Interviewer: The target is a heavy-metal-associated domain-containing protein from Eubacteriales: MQKKFKIEVDCANCAAKIETAIKALPGVKNASVSFMAQKLLLEADDDKFDAVLKDAVKTAKKVEPDFEIEL

The starting binder is an antibody Fv: VH: EVQLVESGGGLVQPGGSLRLSCAASGFPLFFYRIHWVRQAPGKGLEWVASILPILDDTSYADSVKGRFTISADTSKNTAYLQMNSLRAEDTAVYYCARLFPGTRPIPPGIEHDRRDYWGQGTLVTVSS VL: DIQMTQSPSSLSASVGDRVTITCRASQSIDYGLAWYQQKPGKAPKLLIYSATTLASGVPSRFSGSRSGTDFTLTISSLQPEDFATYYCQQRYSLPFTFGQGTKVEIK

This is the structural model for those sequences.
């Protein structure tokens, strides 16, 4: 399963740090965080997607406290 | 249509207890920081407490530490403020809010629609 | 905790006047400042976030600026509907503290 989400991220370096951290998480098959598009792309197995999404959002908020996502 | 609706306000005697509710709709509460802000009659705004459920992170104003407890029930999509040992100075309208935590300006050309969401408020009166 | 010192506490001005309200943070808050307008019996309305960014639907006569830890809300040409109390709030670190408020009265 692959989904795109609207996000709020303040700078290109912030987006890059978040993307690197999400890519390192267990169960992430693909991830991208675009500052210009204000989007998160996340891919994971269907049966694990909700858990991986929670981990990704938790990680993003730890890396960048100003991170927001539209869920 | 994000909405926050407070309830549970009322009249209570000093030393009493009251629980306020903040029912959220249009978004999953687990992922967002919810704040309580109060305003005494004729006075300014005072930040009271916040919770971010995904991080198990709670914080309190010094004026309420040890007396108030913020919590969330994500299955009901509702935040709570348990107020114990109430004092006359706790008399206020209590708002719940979801606030955007931005600390940097947004560059031109980046589309954004960053918003606060506030409830209507619920009145707590602490009086003998 | 970061204290926000807001001034003046009240002011009177005429329609068409330029009005300036200031907040000083007790330490650096970067651009982490919001300005609110509040009318009697209503929840606060966000005017400015991230110190300088106008919120959606807010008239362009409102603007915000930052110089170090000094922040300014400006109303370029005061209108009758701008009679209200204004608050700053820092959103840099918890607790998200408010200024004391500025009541703006129309002469």
């Amino acid at each position: 399963m692959q989904k795109k989400f609207k996000i709020e991220v303040d700078c290109a370096n912030c987006a890059a740090k978040i993307e690197t951290a999400i890519k390192a998480l267990p169960g992430v098959k693909n991830a991208s965080v675009s500052f210009m598009a204000q989007k998160l792309l996340l891919e994971a197995d269907d049966d694990k997607f909700d858990a991986v999404l929670k981990d990704a959002v938790k990680t993003a908020k730890k890396v960048e406290p100003d991170f927001e996502i539209e869920l | 249509e994000v909405q926050l609706v407070e309830s549970g306000g009322g009249l209570v005697q000093p030393g009493g207890s009251l629980r306020l509710s903040c029912a959220a709709s249009g978004f999953p509460l687990f992922f967002y920081r919810i704040h309580w802000v109060r305003q005494a009659p004729g006075k300014g705004l005072e930040w009271v407490a916040s919770i971010l459920p995904i991080l198990d992170d709670t914080s309190y104003a010094d004026s309420v530490k040890g007396r108030f407890t913020i919590s969330a029930d994500t299955s009901k999509n509702t935040a709570y403020l348990q107020m114990n040992s109430l004092r006359a100075e706790d008399t206020a309208v209590y708002y719940c809010a979801r606030l955007f935590p931005g600390t940097r300006p947004i560059p031109p050309g980046i589309e954004h629609d960053r918003r606060d969401y506030w409830g209507q408020g619920t009145l707590v009166t602490v009086s003998s | 905790d970061i204290q926000m010192t807001q001034s003046p506490s009240s002011l009177s001005a005429s329609v068409g006047d330029r009005v300036t309200i200031t907040c000083r943070a007790s330490q650096s808050i970067d651009y982490g400042l919001a300005w609110y307008q509040q009318k009697p019996g209503k929840a606060p309305k966000l005017l400015i976030y991230s110190a300088t960014t106008l919120a959606s639907g807010v008239p362009s006569r409102f603007s915000g600026s930052r110089s170090g830890t000094d922040f300014t809300l400006t109303i370029s040409s005061l209108q009758p509907e701008d009679f209200a109390t204004y608050y700053c709030q820092q959103r840099y670190s918890l607790p998200f503290t408010f200024g004391q408020g500025t009541k703006v009265e129309i002469k």

What does the site look like?

Designer: All structures and binding effects here are computed estimates, untested by experiment. Numbering is sequential along each chain. HC and LC mark the antibody's heavy and light chains, and unmarked residues are the target's.

The HC loops make the contacts. In CDR-H1 and CDR-H2, HC Phe30, Phe31, Ile54 and Leu55 cover a target helix bearing Lys54, Val57, Lys58, Lys61 and Lys62, while HC Tyr32 hydrogen-bonds to the backbone of Ile69 and Leu71. In CDR-H3, HC Thr103, Arg104 and Arg114 face the target's acidic Glu8, Asp10, Glu64 and Asp66, and HC Pro107 and Ile110 rest against target Phe35.

Interviewer: Is the mutant with HC Y32I, L55M and H112N an improvement?

Designer: No, it's a large predicted step backward. Isoleucine lacks the hydroxyl that HC Tyr32 offers the target backbone, which may matter, but no reliable bound arrangement emerges to show it. The parent sequence, meaning the best so far, stays.

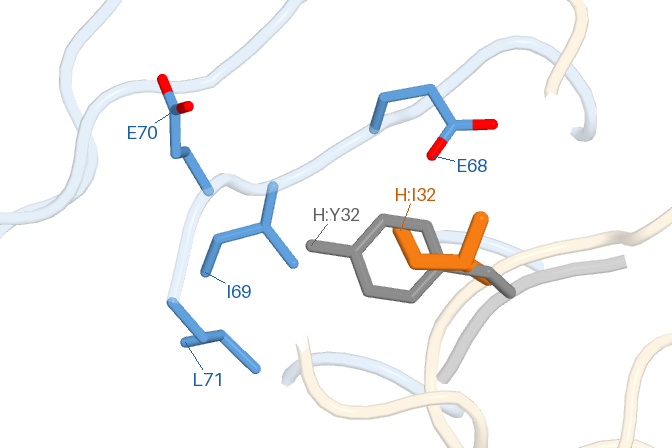
HC Y32I is shown near target Glu68, Ile69 and Leu71, with the old side chain gray, the new one orange and target residues blue. In every panel, a dashed line is a polar contact in that particular model; the description keeps to bonds found in a majority of the models.

Interviewer: Do HC G102K, I106Y and I110N make it a weaker binder?

Designer: Yes, much weaker in the prediction. HC Lys102 gains a salt bridge to Asp10, but HC Asn110 gives up the hydrophobic contact with Phe35 and Met36, and HC Arg104 loses Glu64. The new charge pair apparently can't compensate.

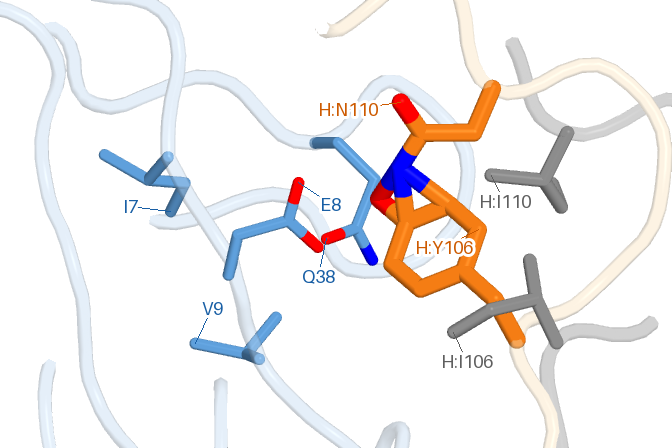
HC I110N and I106Y are shown with target Glu8 and Gln38, the old binder overlaid on the new pose.

Interviewer: Assume HC P28E, I54V and D113P are introduced. Is binding predicted to drop?

Designer: Yes, it's predicted to drop sharply. HC Glu28 loses proline's contact with Leu71, and HC Val54 no longer reaches Val57. HC Pro113 may distort CDR-H3, which loses a backbone hydrogen bond to Asp66 and the salt bridge to Glu64.

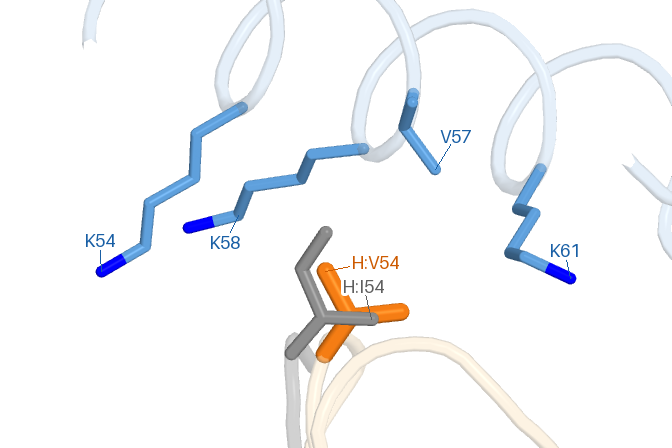
HC I54V is shown beside target Val57 and Lys58.

Interviewer: How do HC L52W and L55Q affect the thermodynamic favorability of binding?

Designer: It goes far down in the model. HC Trp52 lies against Lys61, but that lysine's hydrogen bond to the HC Phe31 backbone disappears, perhaps through crowding. HC Gln55 keeps Lys58 and loses Lys62.

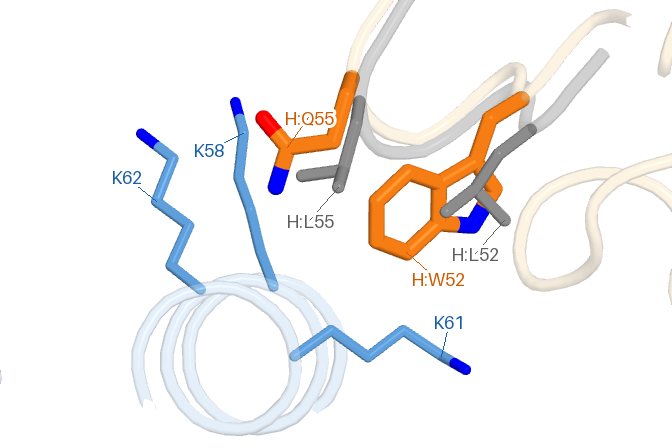
HC L55Q and L52W are shown with target Lys58, Lys61 and Lys62.

Interviewer: What do HC F31L and I54R do to affinity?

Designer: They greatly reduce predicted affinity, and the complex can't be placed with confidence. I suspect that leucine covers Val57 and Leu71 less well than the ring does, and that arginine is repelled by the helix's lysines.

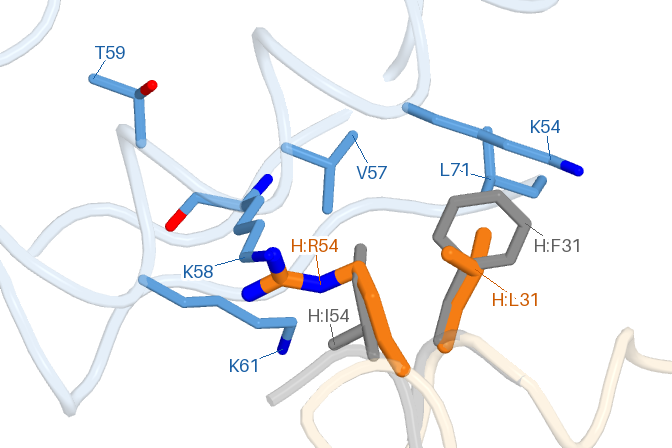
HC I54R and F31L are overlaid on the earlier pose near target Lys54, Val57, Lys58 and Leu71.

Interviewer: Do HC Y32S, I54T and L55A improve on the parent sequence?

Designer: No, they're a big step backward in the model. HC Ser32 can't reach the backbone of Ile69 and Leu71, HC Thr54 only grazes the helix, and HC Ala55 leaves it. These small side chains probably bury too little surface.

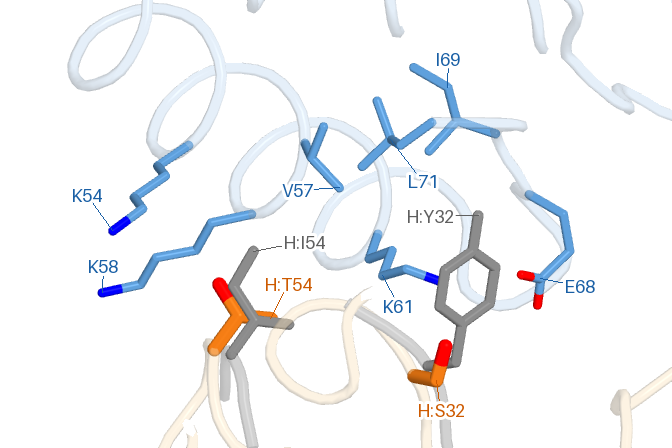
HC I54T and Y32S are shown with target Lys54, Lys58, Ile69 and Leu71.

Interviewer: Is binding weaker with HC Y32N, P101A and R104Y?

Designer: Yes, it's predicted to be far weaker, with no trustworthy pose to inspect. The replacements remove the tyrosine that bonds to the target backbone, the proline against Asp66 and Glu68, and the charge that pairs with Asp10 and Glu64. Any of these could matter.

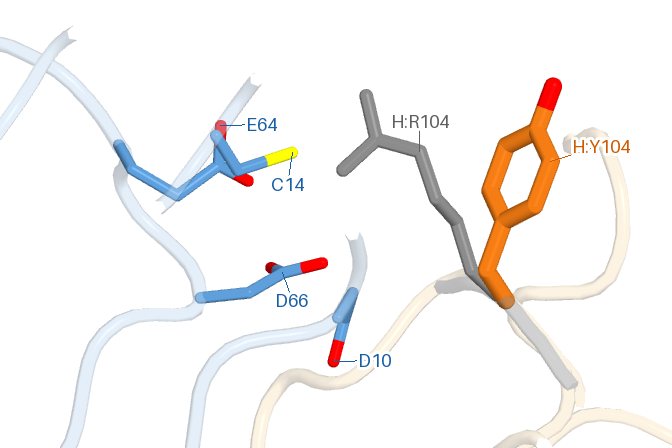
HC R104Y is overlaid on the earlier pose near target Asp10, Glu64 and Asp66.

Interviewer: Suppose HC P101K, R104N and R114Y go in. Is binding predicted to drop?

Designer: Yes, the predicted drop is steep. HC Lys101 pairs with Asp66, but the arginines' salt bridges to Glu8, Asp10 and Glu64 vanish. HC Tyr114 bonds to the Ile7 backbone instead. Neutral side chains seem a poor match for this acidic patch.

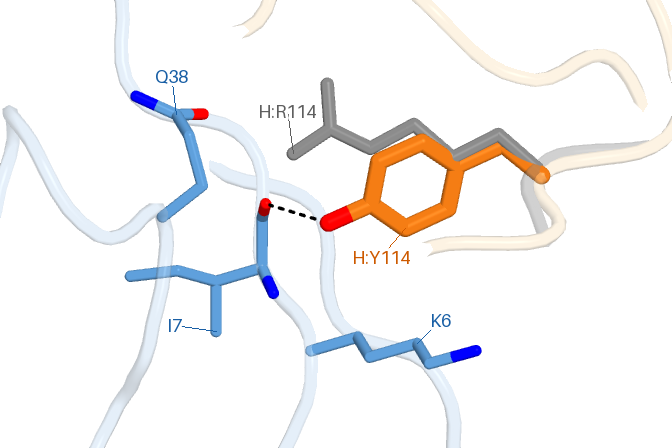
HC R114Y is shown with target Lys6, Ile7 and Gln38, the old binder overlaid on the new pose.

Interviewer: How does the favorability of binding respond to HC I54P and T103I?

Designer: It's computed to go down a long way. The pose is too uncertain to explain why, though proline may bend CDR-H2, and isoleucine lacks the hydroxyl with which HC Thr103 bonds to Asp66.

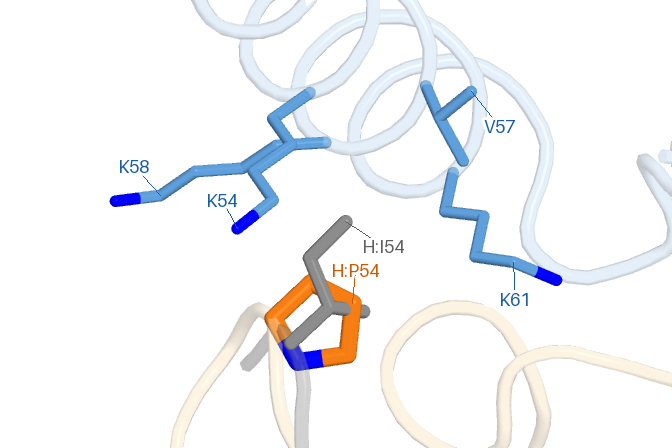
HC I54P is shown near target Val57 and Lys58.

Interviewer: What do HC I54V, D113N and R115K do to affinity?

Designer: They raise predicted affinity, and this mutant becomes the parent sequence. HC Asn113 gains a backbone hydrogen bond to Glu8, and removing a negative charge there plausibly eases repulsion. HC Val54 keeps Lys58 but loses Val57, and HC Lys115 makes no lasting contact. No replacement is isolated, and the same valine also appears in an earlier losing mutant.

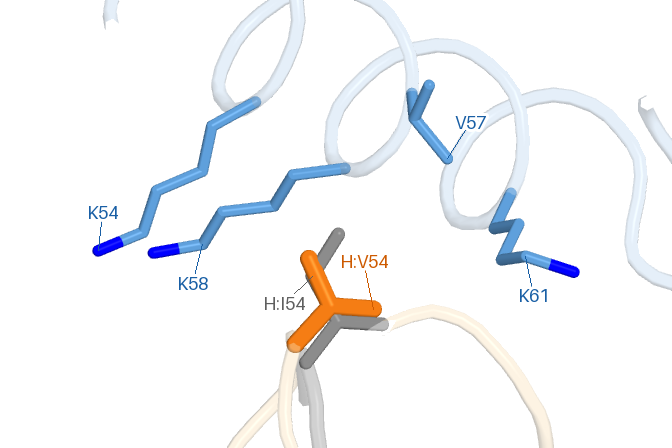
HC I54V is shown with target Lys54, Val57, Lys58 and Lys61.

Interviewer: Is adding HC L52D and L99M an improvement?

Designer: Yes, a predicted improvement, and both carry forward. Where leucine only brushes Lys61, HC Asp52 forms a salt bridge, which suits this lysine-rich helix. HC Met99 just grazes Glu68. The pose also shifts: HC Phe31 gains Leu53 and Ile69, while HC Leu55 loses Lys58 and Lys62. The salt bridge is therefore only one possible cause.

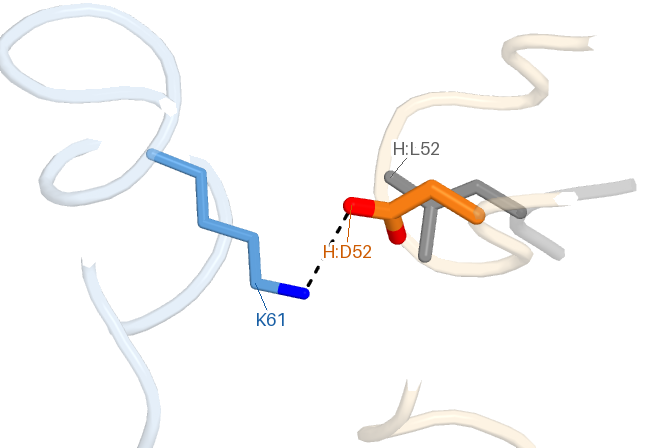
HC L52D is shown beside target Lys61.

Interviewer: Do HC F31W, Y32R and I110M weaken binding?

Designer: Yes, it's modeled as weaker. HC Trp31 keeps most of the ring's contacts, and HC Met110 still covers Met36 and Gln38. HC Arg32 gains a salt bridge to Glu68 but loses the backbone bond to Leu71, possibly a poor trade.

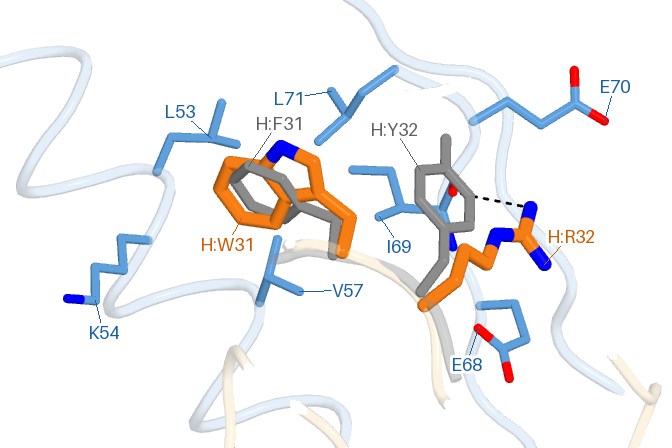
HC F31W and Y32R are shown with target Leu53, Val57, Glu68 and Leu71.

Interviewer: Assume HC V54Y is introduced alone. Is binding predicted to drop?

Designer: Yes, it's predicted to drop heavily, and no dependable pose remains. HC Val54 sits against Val57, Lys58 and Lys61, so I infer that a tyrosine ring is too bulky there.

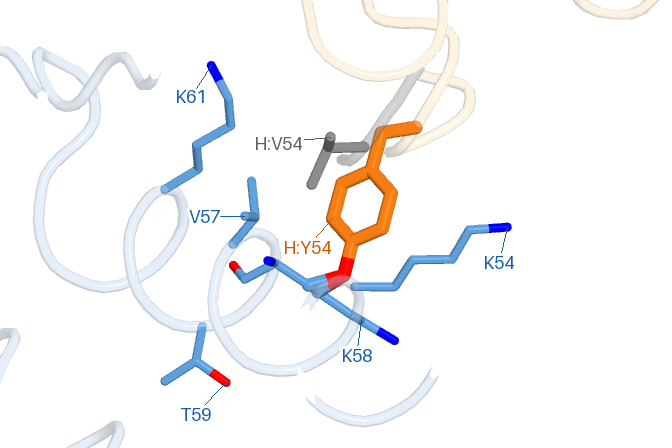
HC V54Y is shown near target Val57, Lys58 and Lys61.

Interviewer: How is the favorability of binding affected by HC F31I and N113G?

Designer: It falls a great deal in the prediction. HC Ile31 keeps Val57 and Leu71 but loses Leu53, Lys54 and Ile69, suggesting that it can't fill the ring's space. HC Gly113 trades a hydrogen bond with Glu70 for a backbone bond to Glu8, and may loosen the loop.

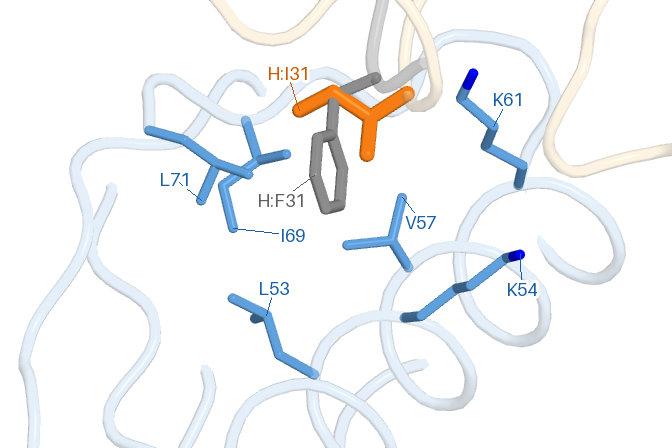
HC F31I is shown with target Leu53, Val57, Ile69 and Leu71.

Interviewer: What happens to affinity with HC P28T, F30I and F100V?

Designer: Computed affinity is much reduced. HC Ile30 still meets Lys54, but HC Thr28 hardly reaches Leu71, and HC Val100 has no lasting partner. HC Tyr32 also loses its bond to Leu71, so a looser hold on the target's C-terminus may contribute.

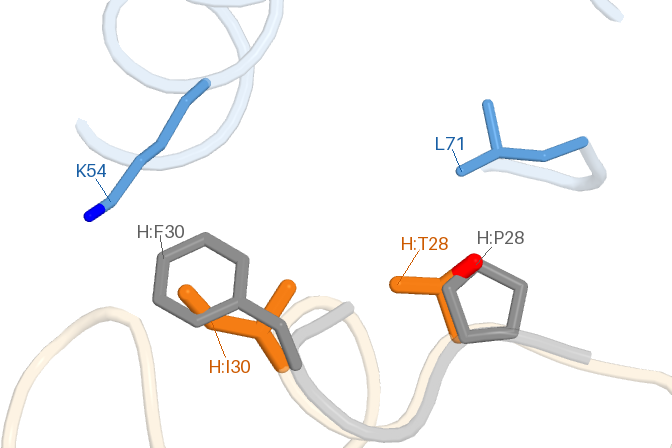
HC F30I and P28T are shown with target Lys54 and Leu71.

Interviewer: Does the mutant with HC P28A, F31V and E111D improve on the parent sequence?

Designer: No, it's a predicted step backward, with a shifted pose. HC Ala28 loses Leu71, and HC Val31 loses Leu53, Lys54, Val57 and Ile69, which again points to thinner hydrophobic packing. HC Asp111 also drops glutamate's salt bridge to Lys6, though this mutant can't show whether that matters.

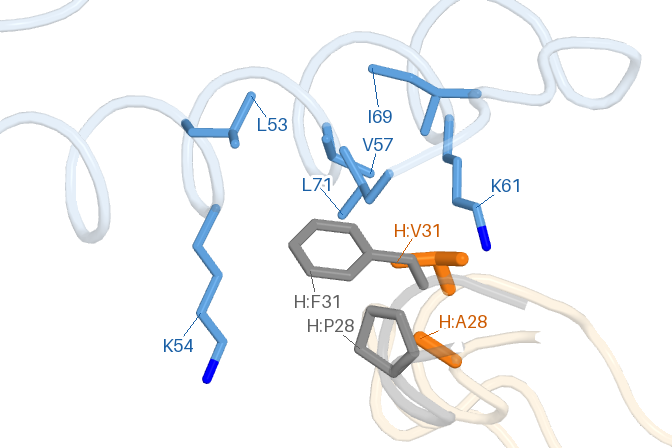
HC F31V and P28A are shown with target Leu53, Val57 and Leu71.

Interviewer: Does HC E111T make it a weaker binder?

Designer: No, a stronger one by prediction, and it becomes the parent sequence. The Lys6 salt bridge goes and threonine finds no stable partner, so that bridge appears dispensable. Elsewhere, HC Thr103 regains hydrogen bonds to Asp66 and HC Leu55 regains Lys62, while some other packing is lost. The loop may settle better, but local contacts don't explain the gain.

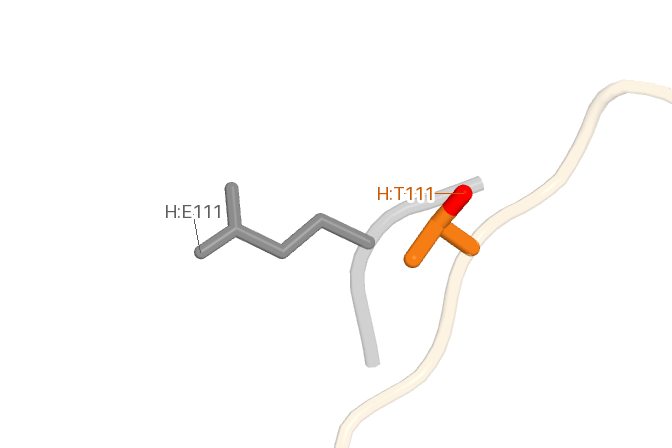
HC E111T is shown with the old binder overlaid on the new pose and no target residue close enough to draw.

Interviewer: Assume HC Y32I, F100Y and G102R are introduced. Is binding predicted to drop?

Designer: Yes, it's predicted to drop by a wide margin. HC Tyr100 hydrogen-bonds to Glu8, and HC Arg102 pairs with Glu8 and Asp10. However, HC Arg114 loses Asp10, so the arginines may compete, and HC Ile32 forfeits the backbone bonds to Ile69 and Leu71.

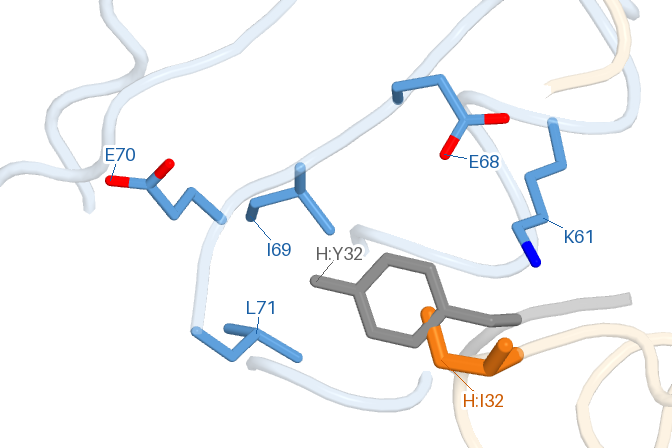
HC Y32I is shown with target Lys61, Glu68, Ile69 and Leu71.

Interviewer: Which design comes out best overall?

Designer: The one carrying HC L52D, I54V, L99M, E111T, D113N and R115K, with LC unchanged. It's predicted to bind far better than the start, with a confidently modeled interface: VH: EVQLVESGGGLVQPGGSLRLSCAASGFPLFFYRIHWVRQAPGKGLEWVASIDPVLDDTSYADSVKGRFTISADTSKNTAYLQMNSLRAEDTAVYYCARMFPGTRPIPPGITHNRKDYWGQGTLVTVSS VL: DIQMTQSPSSLSASVGDRVTITCRASQSIDYGLAWYQQKPGKAPKLLIYSATTLASGVPSRFSGSRSGTDFTLTISSLQPEDFATYYCQQRYSLPFTFGQGTKVEIK

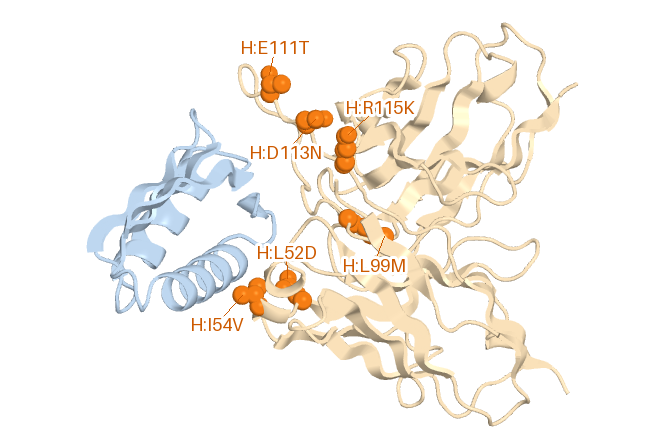
The whole final complex is shown with the target pale blue, the binder pale orange and side chains that differ from the start as orange spheres.

Interviewer: What does this target want from a binder?

Designer: Most replacements come in groups, so these preferences are inferences. The predictions favor phenylalanine at HC 31 against Leu53, Val57 and Leu71, and tyrosine at HC 32 to bond with the backbone of Ile69 and Leu71. Every mutant altering either fares worse. HC Pro28 and Phe30 extend that packing. Along the target's basic helix, the predictions favor aspartate at HC 52 for Lys61, a compact hydrophobic residue at HC 54, and leucine at HC 55.

At the acidic patch, they favor arginines at HC 104 and 114 for Glu8, Asp10 and Glu64, threonine at HC 103 for Asp66, and neutral polar residues at HC 111 and 113. HC Pro107 and Ile110 provide hydrophobic cover around target Phe35.

They disfavor a bulky ring at HC 54, smaller side chains at HC 31 and 32, and new salt bridges that come at the cost of established packing and backbone hydrogen bonds.